Scientist: The target is a lumazine-binding protein from Pseudomonadota. Its site spans several strands, a helix and neighbouring loops, and the binder is a nanobody, numbered sequentially rather than by an antibody scheme.

Target sequence: MAQAENAPSNPQVTSNKTVSKSTYVEDYQAITEVLNKYIEGCKQAKSSIMKSAFNEHATMYSVGADGKLAGGAIPILFEGIDKDFRPSPDAQAAITRIEIVGNAASARIDANAMSGIAFTDFFHLLKVEGKWTVVSKIFQTHPAP

Starting nanobody: QVQLQESGGGLVQPGGSLRLSCAASGFTSSFRMMYWVRQAPEKGLEWVSTILLFNGFTYYKESVKGRFTVSRDNAKNTLYLQMNSLKPEDAAQYYCATFSRDDKGERDDYRGQGTQVTVSS

In silico complex, binder last:
């Protein structure tokens, strides 16, 4: 604890209790930017566009049609985007929810016609060293619309 | 190198069933989509079904939905097309197919030699 000062109740900078200014709008905008890199990488079928959105330890999982867990470390997404997706300029994608609590966030993306696939993604993000980054993606593939 | 080999075609009566197989090898990515496509005489290739290998989800052309089922044997790296309630319009050369993109993003399409399905009384 910094030495307590006898000054009137003003210094926002003097103690362990320094409260940051509200960052919700700034955080929301930063998270939106991160998620838009993912969306654009999917649309262009180019992982280089999306890589900076993900933490190096990030993972991706879903439940397969057999009911078993499928997925693993995030590089499987990057390889799939580069090798298995096709560019989809007419794909529709939207960030349909963002929820932020401190340095943690969750988000939802809904996509149609993305390389012929419809899916919903749930993301968990952390603000790591001042930068928002995806640490987890789970998703559900939908029947064709 | 991707290699695809179809088998299991034959002659059936209307209403009959066949199970086609596709021995598939040379895959290096987990998001690969595999397709069944078919070609009748004097017609172009027609999409029949898709399976996303990552999670096993499948998609079907409307005219075969409920009659055809795609599945995969993970241990044998083999795709199947179970065809029930076959109709004369299902008669065609059937292919399993896939594509991938190289490091420059150029699309390469692959398919096997095909297997013939004939539906007649």
């Amino acid at each position: 604890m910094a030495q307590a000062e006898n000054a009137p109740s003003n210094p926002q900078v003097t103690s362990n209790k320094t409260v940051s200014k509200s960052t919700y709008v700034e955080d929301y905008q930063a998270i939106t930017e991160v998620l838009n890199k993912y969306i654009e990488g999917c649309k262009q079928a180019k992982s280089s566009i999306m890589k900076s959105a993900f933490n190096e330890h990030a993972t991706m999982y879903s439940v397969g049609a057999d009911g078993k867990l499928a997925g693993g470390a995030i590089p499987i997404l990057f390889e799939g985007i580069d090798k298995d997706f096709r560019p989809s300029p007419d794909a529709q994608a939207a960030i349909t929810r963002i929820e932020i609590v401190g340095n943690a966030a969750s988000a939802r993306i809904d996509a149609n016609a993305m390389s012929g696939i419809a899916f919903t993604d749930f993301f968990h993000l952390l603000k790591v060293e001042g930068k928002w980054t995806v640490v987890s993606k789970i998703f559900q593939t939908h029947p064709a619309p | 190198q991707v290699q695809l080999q179809e088998s299991g075609g034959g002659l059936v009566q209307p209403g009959g069933s066949l199970r086609l197989s596709c021995a598939a090898s040379g895959f290096t990515s987990s998001f690969r989509m595999m397709y069944w496509v078919r070609q009748a005489p004097e017609k172009g290739l027609e999409w029949v079904s898709t399976i996303l290998l990552f999670n096993g989800f499948t998609y079907y052309k409307e005219s075969v939905k409920g009659r055809f089922t795609v599945s995969r044997d993970n241990a044998k790296n083999t795709l199947y097309l179970q065809m029930n309630s076959l109709k004369p319009e299902d008669a065609a050369q059937y292919y399993c197919a896939t594509f991938s993109r190289d490091d420059k993003g150029e699309r390469d399409d692959y398919r096997g030699q095909g297997t013939q399905v004939t539906v007649s009384s």

Colleague: Every structure and binding outcome here is a computed prediction, with no experimental measurement behind it. Each mutant is compared with the template, the best design so far.

Scientist: What does Asn55→Gln/Phe99→His/Ser100→Thr do to the nanobody?

Colleague: Predicted affinity falls sharply. In the template, Asn55 in CDR2 hydrogen-bonds to the target's Thr141 and, backbone to backbone, to its Ala65. In CDR3, Phe99 lies against target Asp84, Phe85 and Arg86, while Ser100 grazes target Lys83. The mutant cannot be placed reliably, and no single substitution can take the blame.

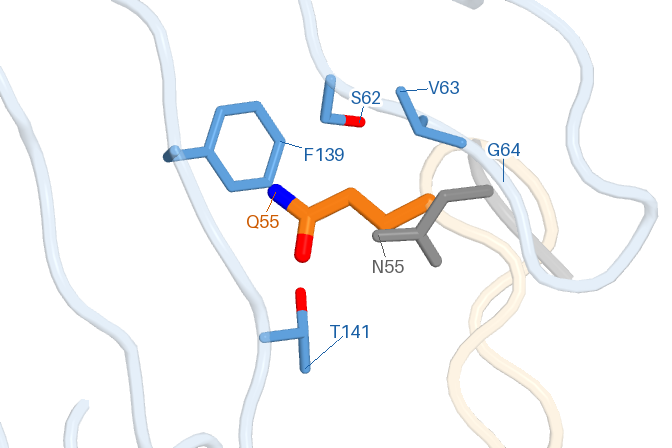
Asn55→Gln overlaid on the template's pose near target Ser62, Gly64 and Thr141, with the old side chain gray, the new one orange and target residues blue. These views use one predicted model apiece and draw its polar contacts as dashes; only those that persist from model to model count as bonds in the text.

Scientist: And Phe31→Tyr, in CDR1?

Colleague: It is predicted to bind far more weakly. Phe31 nestles among the target's Met60, Leu77, Gly80, Asp84 and Phe85, and the mutant has no dependable pose. Tyrosine adds only a hydroxyl, so this largely hydrophobic pocket probably lacks room or a partner for it.

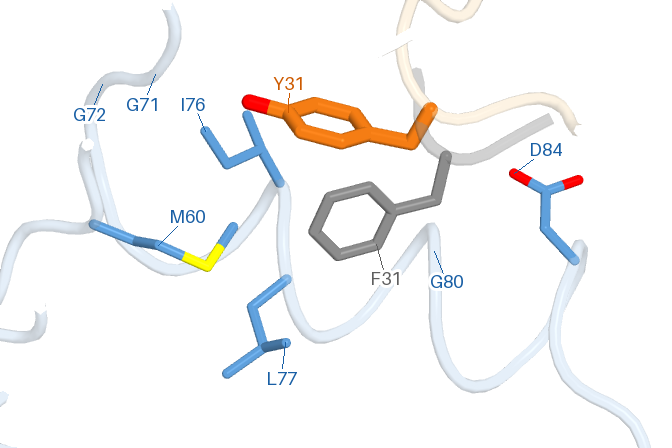
Phe31→Tyr with target Met60, Leu77, Gly80 and Asp84.

Scientist: How about Met33→Phe/Asn55→Asp/Phe57→Tyr?

Colleague: This is predicted to improve binding, and it becomes the template. In CDR1, Met33 rested on target Ile117, while Phe33 also reaches Asp84 and Phe85. Asp55 keeps the hydrogen bonds of Asn55. In CDR2, Tyr57 retains the contacts with target Ala65 and Thr141, adding Gly64 and a hydrogen bond to Gln140. Elsewhere, binder Tyr59 and Arg101 gain packing on target Ile117 and Lys83 respectively, though binder Asp103 loses its salt bridge to that lysine. Broader packing may explain the gain, but the substitutions' shares cannot be separated.

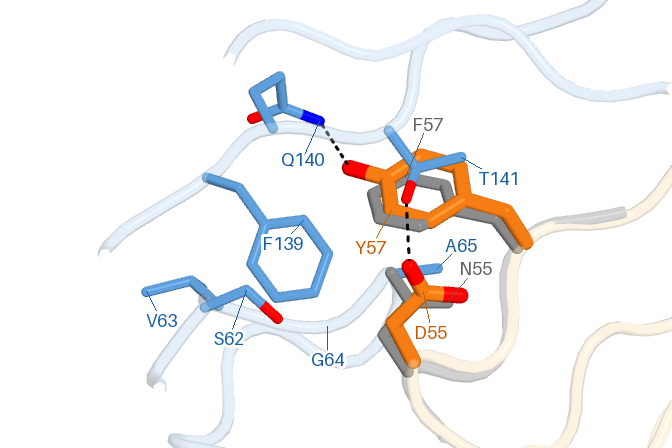
Phe57→Tyr and Asn55→Asp with target Gly64, Ala65, Gln140 and Thr141.

Scientist: What happens with Leu52→Phe/Gly56→Gln/Phe99→Thr?

Colleague: Predicted affinity is much lower. In the template's CDR2, Leu52 only brushes target Ile117 and Thr141, and Gly56 skims target Ala65. Binder Phe99 leans on target Asp84. Without a trustworthy pose, this mutant alone cannot show which substitution does the harm.

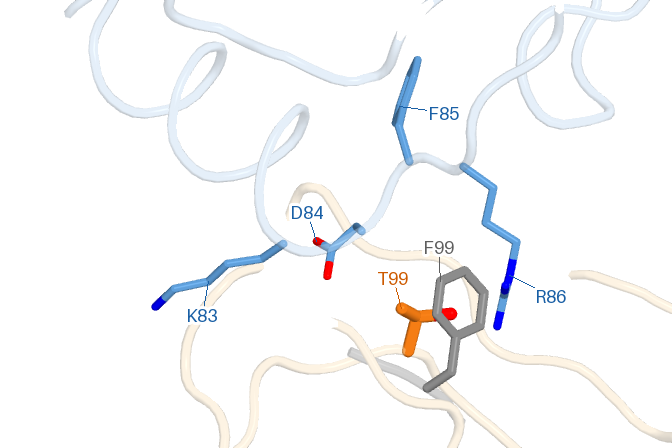
Phe99→Thr with target Lys83, Asp84, Phe85 and Arg86.

Scientist: And Met34→Val, in CDR1?

Colleague: Predicted affinity rises, so Val34 is carried forward. Neither side chain makes lasting contact with the target. The binder's Lys65 gains a hydrogen bond to the backbone of target Pro145, while its Tyr59 loses contact with target Pro143. The substitution may adjust how the loop sits, but the contacts offer no direct explanation.

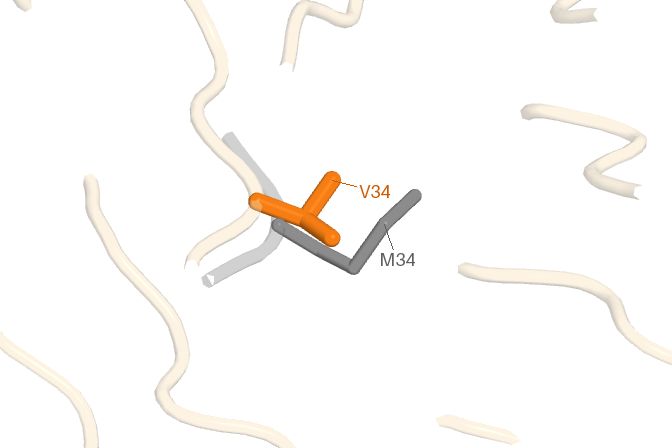
Met34→Val, with no target residue close enough to draw.

Scientist: What does Tyr57→Asn do?

Colleague: It is predicted to impair binding severely. In this template the ring covers target Gly64, Ala65, Thr141 and Pro143. The mutant's placement is uncertain, but a short, polar amide presumably cannot replace that broad surface.

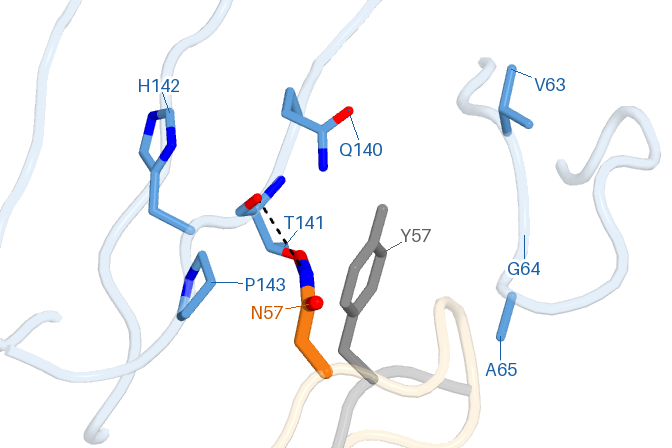
Tyr57→Asn with target Gly64, Ala65, Thr141 and Pro143.

Scientist: And Phe99→Thr on its own?

Colleague: Predicted affinity is lower. Phenylalanine spans the target's Asp84, Phe85 and Arg86, whereas threonine only grazes its Lys83 and Asp84. It seems too short to cover the stretch where the helix gives way to a loop.

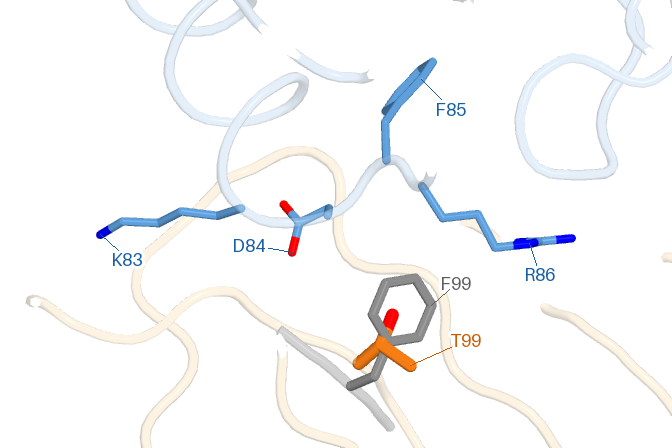
Phe99→Thr beside target Lys83, Asp84, Phe85 and Arg86.

Scientist: What about Gly56→Gln alone?

Colleague: That mutant is predicted to bind much more weakly, and it has no reliable pose. Gly56 hardly meets target Ala65, so lost packing is an unlikely cause. The CDR2 turn may need glycine's backbone flexibility, or may have no space for glutamine.

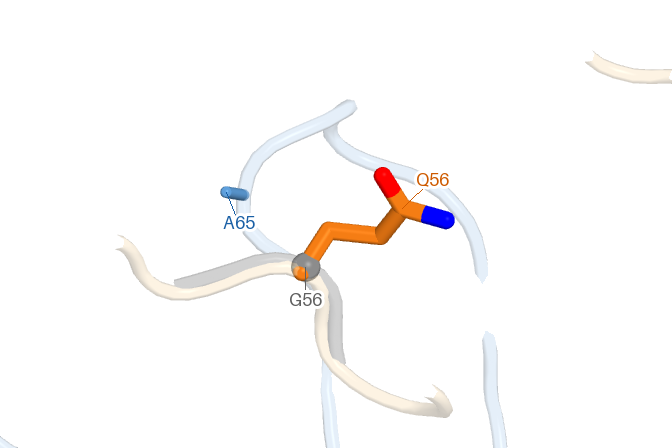
Gly56→Gln overlaid on the template's pose beside target Ala65.

Scientist: And Leu52→Phe alone?

Colleague: It is predicted to bind more tightly and becomes the template. Leucine scarcely reached target Ile117, but phenylalanine settles against both Ile117 and Thr141, and binder Tyr59 regains target Pro143. The larger ring probably fills spare space. In the earlier triple mutant, this benefit was apparently masked by Gly56→Gln and Phe99→Thr, each unfavorable by itself.

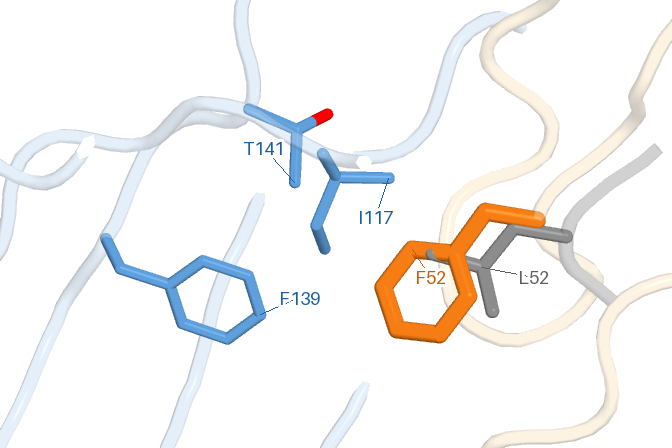
Leu52→Phe with target Ile117, Phe139 and Thr141.

Scientist: How does Phe33→Val fare?

Colleague: Predicted affinity falls steeply. Phe33 touches the target's Asp84, Phe85, Ser115 and Ile117, of which valine keeps only Ile117. Binder Ser29 and Tyr59 also lose some packing. New contacts, including a salt bridge from binder Arg32 to target Asp84, evidently do not compensate. Valine may simply lack the reach.

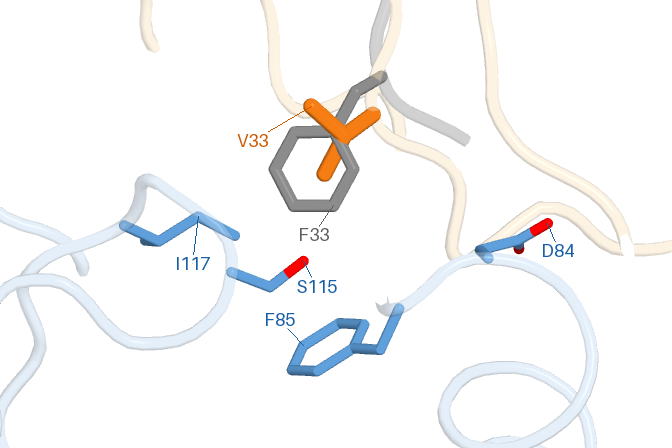
Phe33→Val with target Asp84, Phe85, Ser115 and Ile117.

Scientist: What does Phe99→Thr do now that Phe52 is present?

Colleague: It is again predicted to impair binding. Packing on target Asp84, Phe85 and Arg86 gives way to a glancing touch on Lys83. Binder Arg101 also loses hydrogen bonds to the backbones of target Ile81 and Phe85, and binder Arg32 trades its backbone hydrogen bond to target Asp84 for a salt bridge. The ring may therefore help position the rest of CDR3.

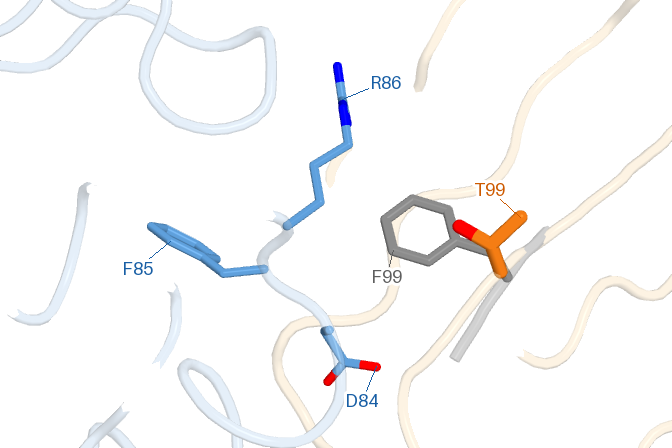
Phe99→Thr with target Asp84, Phe85 and Arg86.

Scientist: And Phe33→Leu?

Colleague: Predicted affinity is about the same, and the template keeps Phe33. Like valine, leucine retains only target Ile117, so those contacts do not explain their different outcomes. Perhaps its longer side chain, branching farther from the backbone, fits the space better.

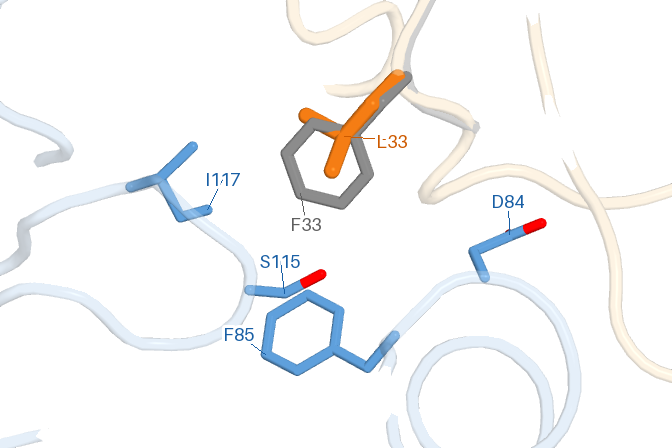
Phe33→Leu with target Asp84, Phe85, Ser115 and Ile117.

Scientist: What about Tyr57→Asn in this template?

Colleague: Once more, predicted affinity is far lower. Tyrosine lies against the target's Gly64 and Ala65, while asparagine merely skims its Gln140 and Thr141. Binder Phe31 and Phe33 also lose packing on target Asp84, although binder Arg32 gains contacts there. Removing the ring seems to disturb the fit well beyond CDR2.

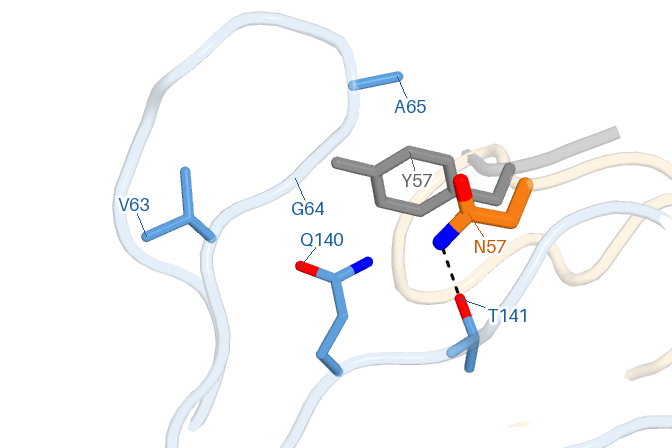
Tyr57→Asn with target Gly64, Ala65, Gln140 and Thr141.

Scientist: And Phe33→Asn?

Colleague: This is predicted to impair binding greatly. Asparagine makes a hydrogen bond to the backbone of target Ser115 but gives up the ring's packing, and binder Ser29 and Phe31 lose some contact with the target's helix. A polar amide is probably a poor match for the hydrophobic surface of target Phe85 and Ile117.

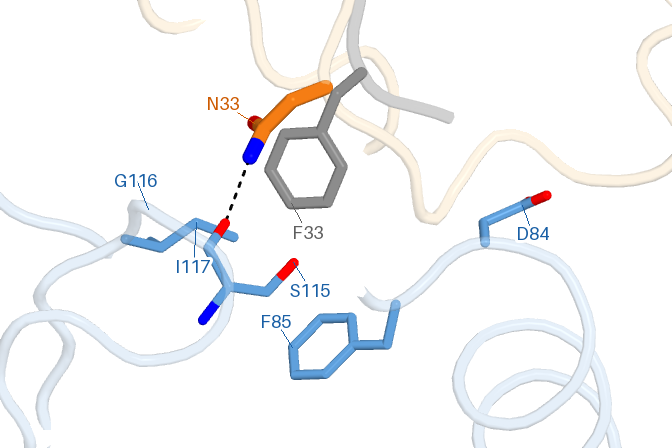
Phe33→Asn with target Asp84, Phe85, Ser115, Gly116 and Ile117.

Scientist: What comes of Ser29→Asp/Phe54→Glu/Asp55→Thr?

Colleague: The mutant is predicted to bind far more weakly, with no credible pose. In the template, Ser29 in CDR1 touches target Glu79 and Lys83 and hydrogen-bonds to Asp84. Phe54 in CDR2 sits on target Met60, Ala70, Gly71 and Phe139, and binder Asp55 bonds to target Ala65 and Thr141. Asp29 could be repelled by the acidic helix, and Glu54 would put a charge on a hydrophobic patch, but none of the three substitutions is isolated.

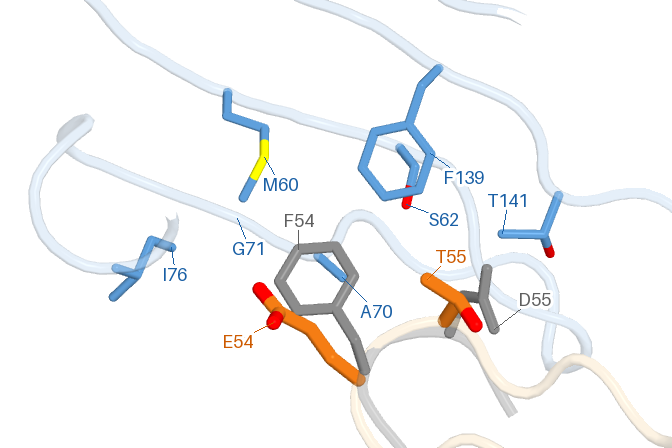
Phe54→Glu and Asp55→Thr overlaid on the template's pose near target Met60, Ala70, Phe139 and Thr141.

Scientist: And Phe33→Ile?

Colleague: Predicted affinity falls. Isoleucine keeps the target's Phe85 and Ile117 but loses its Asp84 and Ser115, and binder Tyr59 slips off target Ile117. Since leucine is tolerated and valine fares worse than isoleucine, both size and shape seem to matter, with branching next to the backbone a likely handicap.

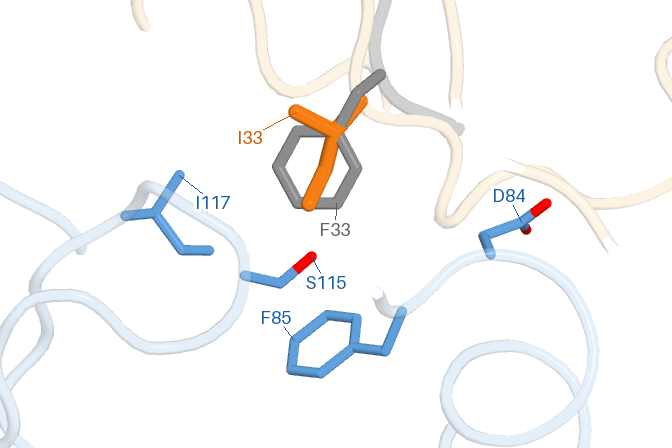
Phe33→Ile with target Asp84, Phe85, Ser115 and Ile117.

Scientist: Which design is best overall?

Colleague: The one carrying Met33→Phe/Met34→Val/Leu52→Phe/Asn55→Asp/Phe57→Tyr. Its predicted affinity is much higher than the starting nanobody's, though confidence in the modelled interface is only moderate.

Final sequence: QVQLQESGGGLVQPGGSLRLSCAASGFTSSFRFVYWVRQAPEKGLEWVSTIFLFDGYTYYKESVKGRFTVSRDNAKNTLYLQMNSLKPEDAAQYYCATFSRDDKGERDDYRGQGTQVTVSS

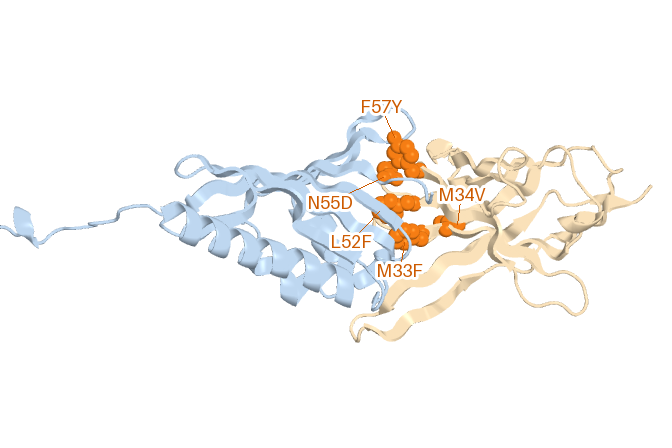
The whole final complex, with the target pale blue, the binder pale orange and side chains that differ from the start as orange spheres.

Scientist: So what does this target want from a binder?

Colleague: The predictions favor broad aromatic packing from all three loops. In CDR1, that means Phe31 in the pocket by target Met60, Leu77 and Phe85, phenylalanine or leucine at 33 against target Ile117, and valine at the noncontacting position 34. In CDR2, they favor Phe52 over target Ile117 and Thr141, glycine at 56 and a ring at 57 against target Ala65. In CDR3, Phe99 covers target Asp84 through Arg86.

The binder's Phe54 adds hydrophobic packing, and its Ser29, Arg32, Asp55, Tyr59 and Arg101 supply hydrogen bonds, though none of these is varied alone.

The predictions disfavor tyrosine at 31, asparagine or beta-branched residues at 33, glutamine at 56, and small polar replacements for the rings at 57 and 99. Less certainly, they also disfavor negative charges at 29 and 54.